# Side-chain substitutions at a minibinder interface with a YidB family protein

A tryptophan, flanked by nonpolar helical side chains, marked the modelled binding site on the target, a YidB family protein from Pseudomonadota. All structures were computed, and binding outcomes were deduced from them without measurement.

Target sequence: MGLFDGLAGQMIGKILEQQGGTVGRLFAVAQDLVQQNGGLAGLLKKFQEAGFDEQVTSWLGDGENLPITQEQVLATIGQGPIADLAEKFGLSSEEISSGLAQWLPEAVNHLSENGKLID

Starting minibinder, with 84 residues in three helices: SRAKLNRNIKILIRRSRGLVRRLRRVPGMNPEVVDIFEQLVNMLASGFEAVKDKPTEEARQTAEEIKRILKLTIILLPIILPKN

Each variant added paired binder substitutions to the running best, initially the starting design. Substitutions were carried forward only where stated.

## Contacts with the target's terminal regions

Glu65Leu/Ile74Trp altered helix 3. Glu65 had hydrogen-bonded to the backbone of target Phe4 and Asp5, and Ile74 had touched target His110 and Leu111. Predicted binding was much weaker. No reliable pose emerged, so lost hydrogen bonding and excess bulk remained conjectures.

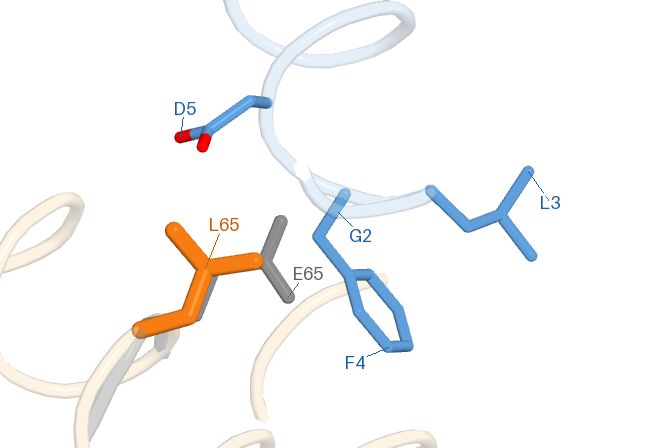
Glu65Leu overlaid on the earlier pose near target Phe4 and Asp5, with the old side chain gray, the new orange and target residues blue. Throughout, dashed lines are the polar contacts of just the one model drawn; the text goes by what most predictions agree on, which may be fewer bonds.

In Arg15Ala/Leu76Val, the arginine had bonded to target Glu113 and the backbone of His110 and Ser112, while the leucine had met target Leu16 and Phe27. The pair was computed to be strongly unfavorable. Ala15 only grazed His110, and Val76 retained just Phe27. Losing arginine's polar network probably contributed.

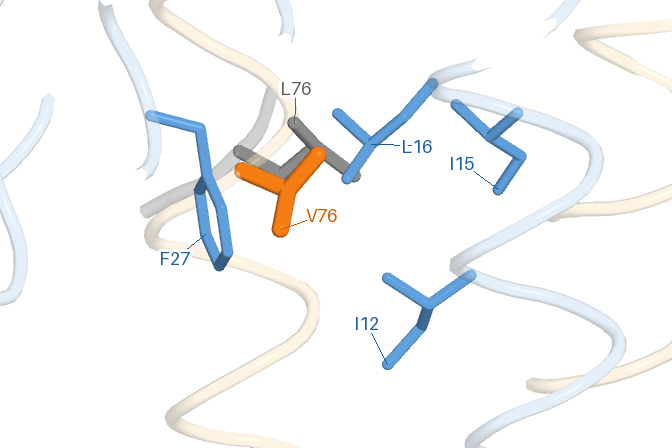
Leu76Val beside target Leu16 and Phe27.

Leu40Phe/Glu65Asp enlarged a leucine lying against target Ala8, Met11 and Ile12 and shortened the backbone-binding glutamate. Predicted binding weakened. Phe40 exchanged Ile12 for target Leu7, and Asp65 made no persistent contact, suggesting that its carboxylate fell short.

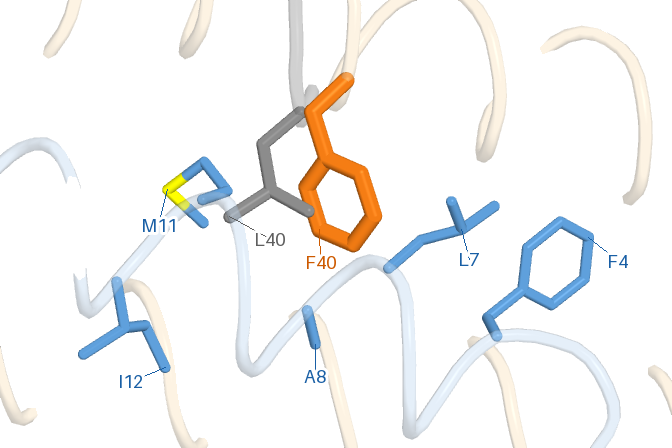
Leu40Phe among target Leu7, Ala8, Met11 and Ile12.

Val33Tyr/Ile75Trp replaced residues touching target Gln18 and target Trp103 and Leu111, respectively. The computed effect was strongly unfavorable. Tyr33 added target Lys14, while Trp75 reached target Phe27, Ala30 and Val34 but left Trp103. Binder Ile36 and Phe37 lost target Ile15, so the added bulk may have displaced helix 2.

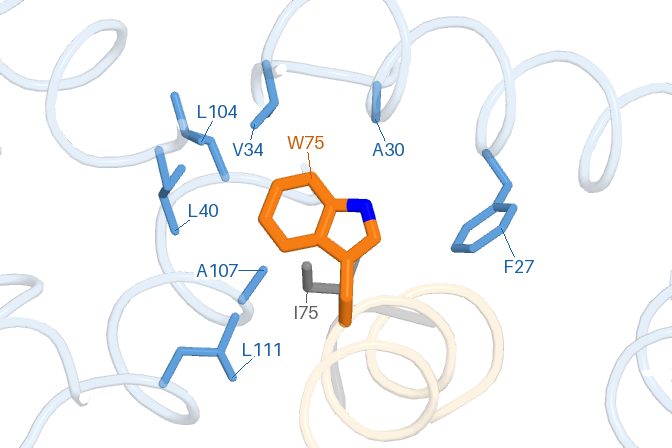
Ile75Trp among target Phe27, Ala30, Val34 and Leu111.

## Along the target's first helix

Leu19Thr/Phe37Leu reduced side chains resting on target His110 and Ile15, respectively. Predicted binding was essentially unchanged, and neither substitution was kept. Thr19 only brushed His110, but Leu37 preserved the Ile15 contact, which apparently needed no aromatic ring.

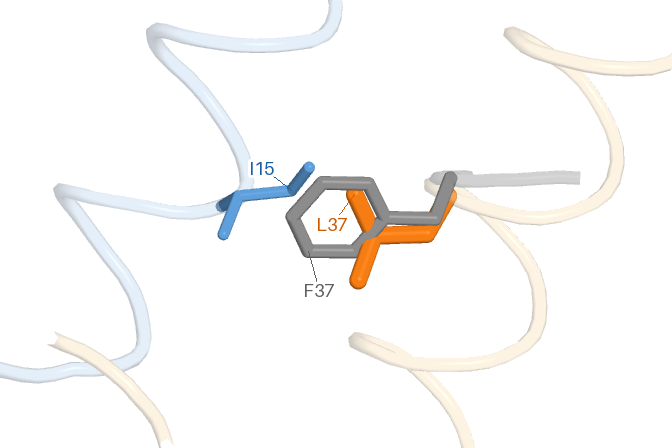
Phe37Leu beside target Ile15.

Ile66Phe/Asn84Thr changed a neighbor of target Phe4 and a terminal residue without a stable partner. This variant was computed to be unfavorable. Neither new residue engaged the target consistently, and binder Thr62 also lost Phe4, suggesting that the larger ring fitted poorly.

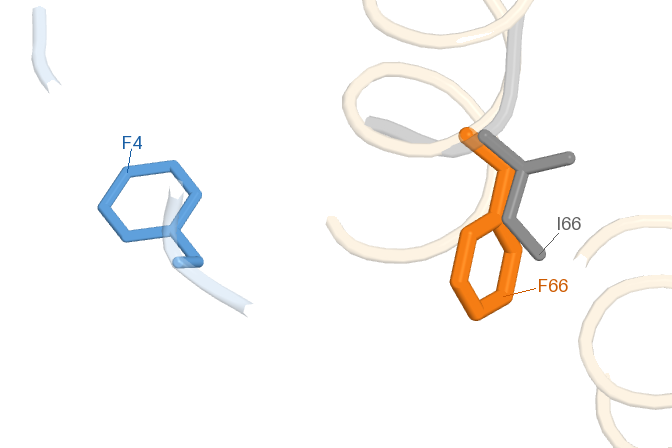
Ile66Phe near target Phe4.

Leu40Gln/Glu65Lys revisited the leucine beside target Ala8, Met11 and Ile12 and the glutamate near the like-charged target Asp5. Predicted binding was weaker. Gln40 touched target Leu7 and Met11, and Lys65 formed a salt bridge with Asp5. That attraction seemingly could not offset lost backbone hydrogen bonds and a polar amide on a nonpolar surface.

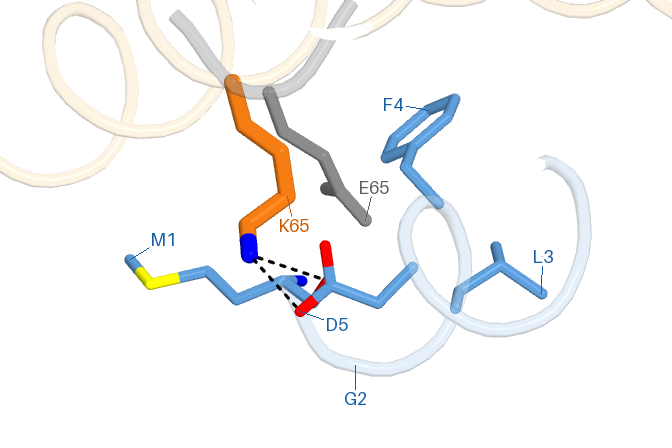
Glu65Lys near target Phe4 and Asp5.

In Met43Phe/Lys71Leu, the methionine had covered target Phe4, Leu7 and Met11, while the lysine had touched target Leu111 and hydrogen-bonded to the Ile118 backbone. Binding was predicted to be far weaker. Phe43 lost Met11, and Leu71 kept only Leu111. Either methionine's flexibility or lysine's amino group could have mattered.

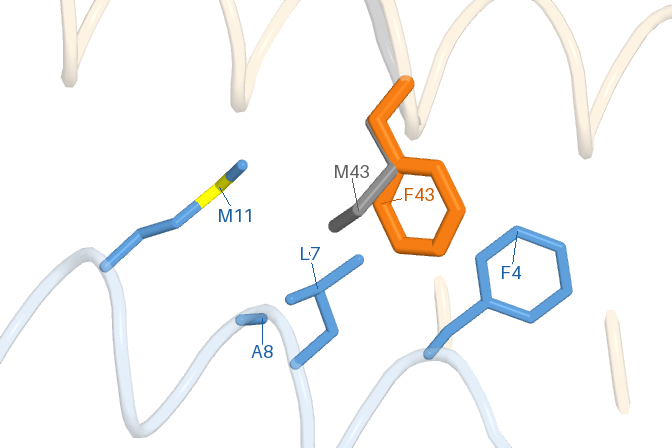
Met43Phe beside target Phe4, Leu7 and Met11.

## Binder helix 3 and its neighbors

Lys71Leu/Leu72Met removed the same Ile118-binding lysine along with a leucine contacting target Phe27 and Gln31. The combination was computed to be strongly unfavorable. Met72 met target Ile12 and Phe27, while Leu71 again held only Leu111. Both Lys71Leu variants also lost the bond from binder Asn8 to the target Asp119 backbone, suggesting that lysine helped secure the target's tail.

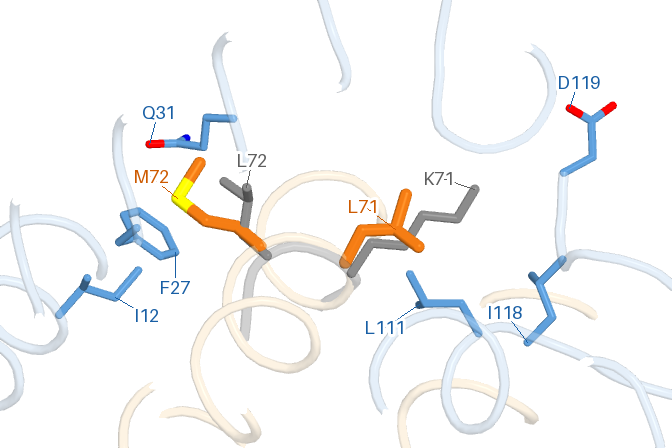
Lys71Leu/Leu72Met with target Phe27, Gln31, Leu111 and Ile118.

Glu65Asn/Ile74His exchanged the glutamate at the target's N-terminal backbone and the isoleucine on target His110 and Leu111. Weaker binding was predicted. His74 retained its partners, whereas Asn65 touched only target Met1, pointing again to the missing backbone hydrogen bonds.

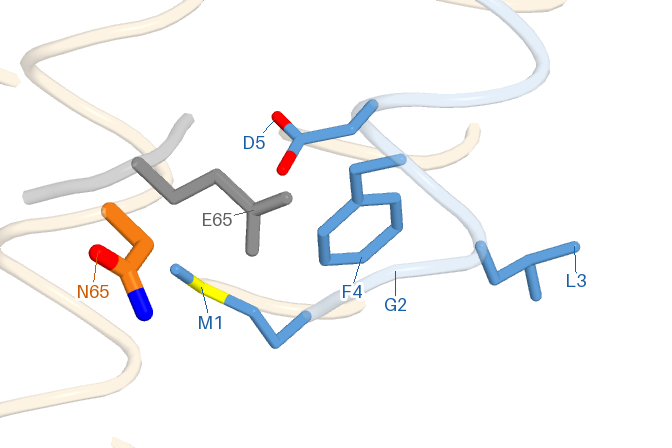
Glu65Asn near target Met1, Phe4 and Asp5.

Phe37Tyr/Pro78Lys added a hydroxyl to the ring against target Ile15 and replaced a proline contacting target Trp103 and Glu106. Predicted binding weakened sharply. The binder could not be placed with confidence, so contacts offered no explanation.

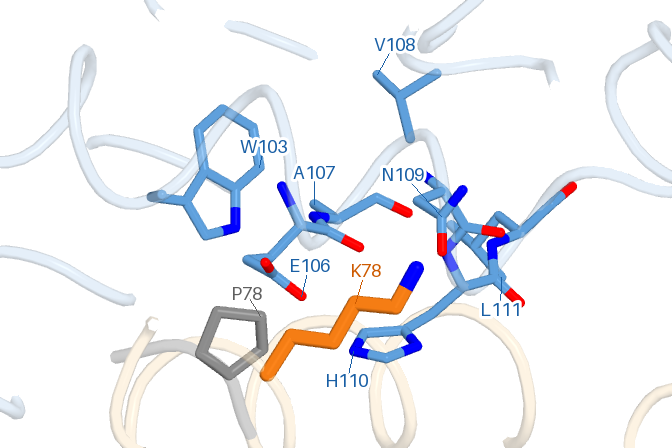
Pro78Lys overlaid on the earlier pose near target Trp103 and Glu106.

In Ile36Thr/Ile79Val, Ile36 had spanned target Met11, Lys14 and Ile15, and Ile79 had met target Val23, Leu26, Phe27 and Trp103. The computed result was unfavorable. Thr36 kept only Met11, and Val79 lost Leu26 and Phe27, consistent with smaller side chains burying less nonpolar surface.

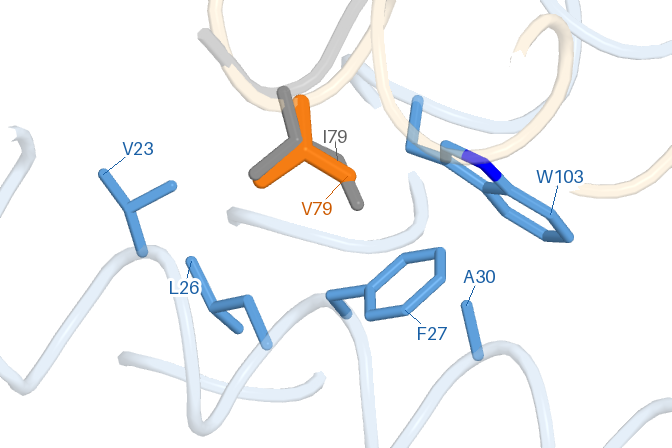
Ile79Val among target Val23, Leu26, Phe27 and Trp103.

Arg15Gln/Lys71Glu replaced basic residues bonded to the target backbone at His110, Ser112 and Ile118. Predicted binding was much weaker. Gln15 retained the Ser112 bond but lacked the salt bridge to target Glu113, and Glu71 touched only target Leu111. The acidic tail probably preferred positively charged hydrogen-bond donors.

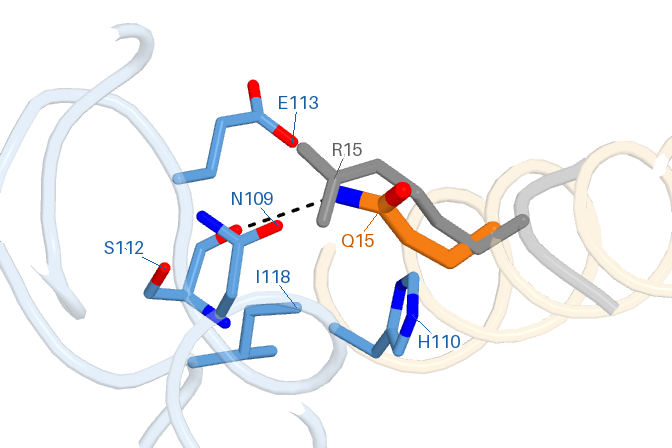
Arg15Gln near target His110, Ser112 and Glu113.

Leu40Phe/Ile66Leu reshaped the leucine against target Ala8, Met11 and Ile12 and the isoleucine against target Phe4. The pair was computed to be strongly unfavorable. Leu66 kept Phe4, and Phe40 shifted toward target Leu7, but helix 2 lost contacts with target Ile15 and Gln18. The ring may have disturbed that helix's seating.

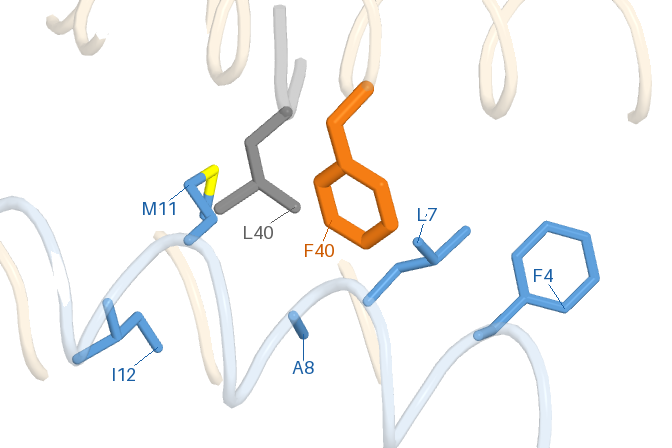
Leu40Phe beside target Phe4, Leu7, Ala8 and Met11.

## Around target Trp103 and Phe27

In Lys67Arg/Ile75Lys, the original lysine had bonded to the backbone of target Asp119, and the isoleucine had rested against target Trp103 and Leu111. Far weaker binding was predicted. No dependable pose was obtained, although burying a charge at position 75 was a plausible cause.

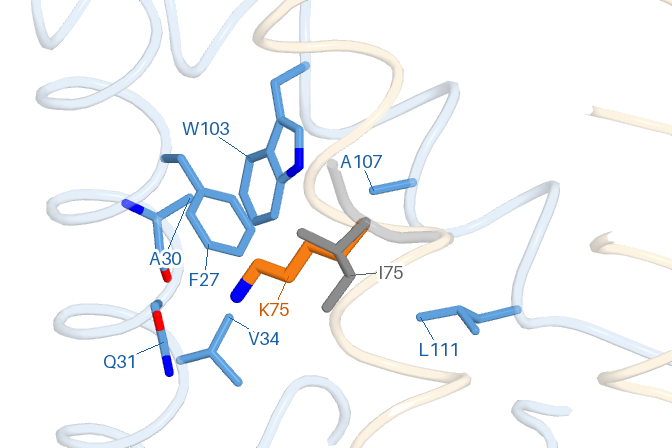
Ile75Lys overlaid on the earlier pose among target Phe27, Trp103 and Leu111.

Lys4Arg/Ile79Leu changed a salt-bridge partner of target Asp119 and the isoleucine against target Val23, Leu26, Phe27 and Trp103. Predicted binding was stronger, and this variant became the running best. Arg4 had no persistent partner, Leu79 retained all but Val23, and binder Ile75 gained target Phe27 and Ala107. Leucine's different branching may have seated helix 3 better, though neither substitution was tested alone.

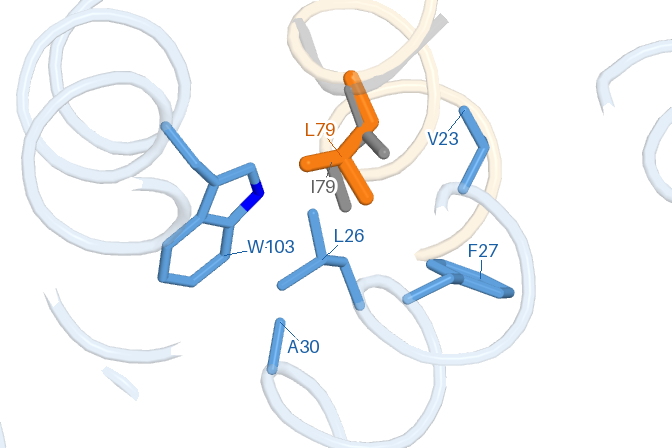
Ile79Leu among target Leu26, Phe27 and Trp103.

Arg22Asp/Pro78Leu replaced an arginine that grazed target His110 and a proline that, in the running best, touched target Trp103, Glu106, Ala107 and His110. The pair was computed to be favorable and was carried forward. Asp22 made no stable contact, Leu78 kept all but Trp103, and binder Lys71 gained packing against target Ile118. Replacing proline may have regularized helix 3, but the contribution of Asp22 could not be separated.

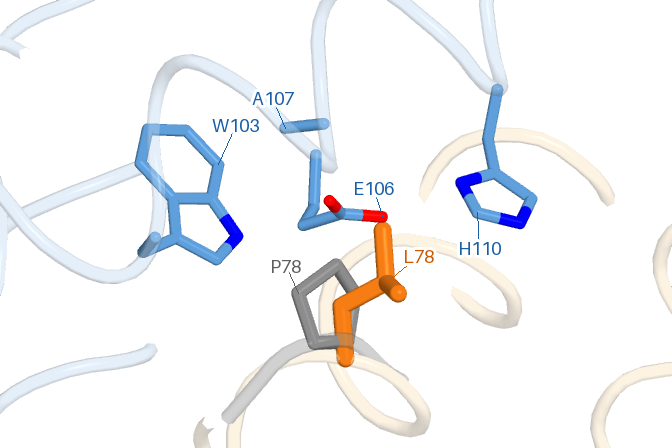
Pro78Leu beside target Glu106, Ala107 and His110.

Asp22Arg/Leu72Lys restored arginine at an unengaged position and replaced the leucine on target Phe27 and Gln31. Predicted binding stayed about level, leaving the running best in place. Arg22 formed a salt bridge with target Glu106, while Lys72 scarcely reached the leucine's partners. The effects may have cancelled, or both may have been small.

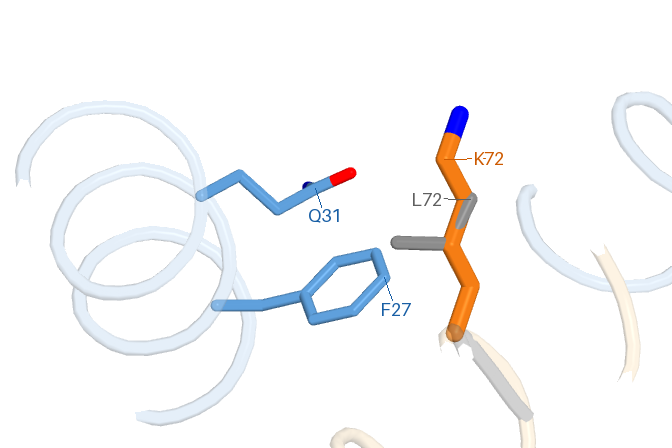
Leu72Lys near target Phe27 and Gln31.

Leu19Lys/Leu79Arg introduced charges where leucines had touched target His110 and target Leu26, Phe27 and Trp103, respectively. Predicted binding was weaker. Lys19 hydrogen-bonded to His110, but Arg79 retained only Leu26, suggesting that its charge suited this nonpolar patch poorly.

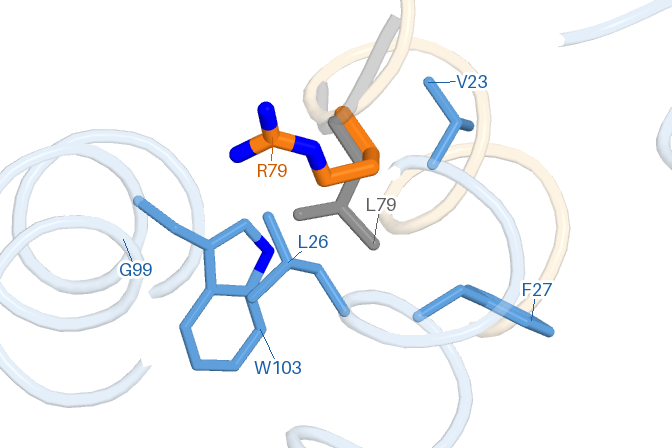
Leu79Arg near target Leu26, Phe27 and Trp103.

## The whole interface

The overall best design carried Lys4Arg/Arg22Asp/Pro78Leu/Ile79Leu, and its predicted binding was much stronger than that of the starting design.

Final sequence: SRARLNRNIKILIRRSRGLVRDLRRVPGMNPEVVDIFEQLVNMLASGFEAVKDKPTEEARQTAEEIKRILKLTIILLLLILPKN

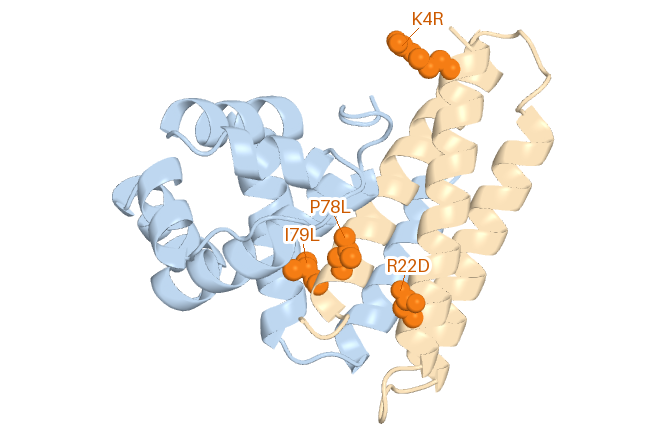
The final complex, with the target pale blue, the binder pale orange and side chains differing from the start as orange spheres.

Because substitutions came in pairs, preferences at single positions remained inferences. The predictions favored an aliphatic center on the binder, with Ile75, Leu76 and Leu79 against the patch around target Phe27 and Trp103, and Leu78 alongside. On the target's first helix, they favored retaining binder Ile36, Leu40, Met43 and Ile66. At the edges, they favored long charged side chains able to reach the target backbone: binder Glu65 at the target's N terminus, and binder Arg15 and Lys71 at its acidic tail.

Binder positions 19, 22, 37 and 72 tolerated some variation. The predictions argued against aromatic bulk at 40, 43, 66 or 75, positive charge at 75, 78 or 79, smaller side chains at 36, 76 or 79, and giving up backbone hydrogen bonds at 15, 65 or 71.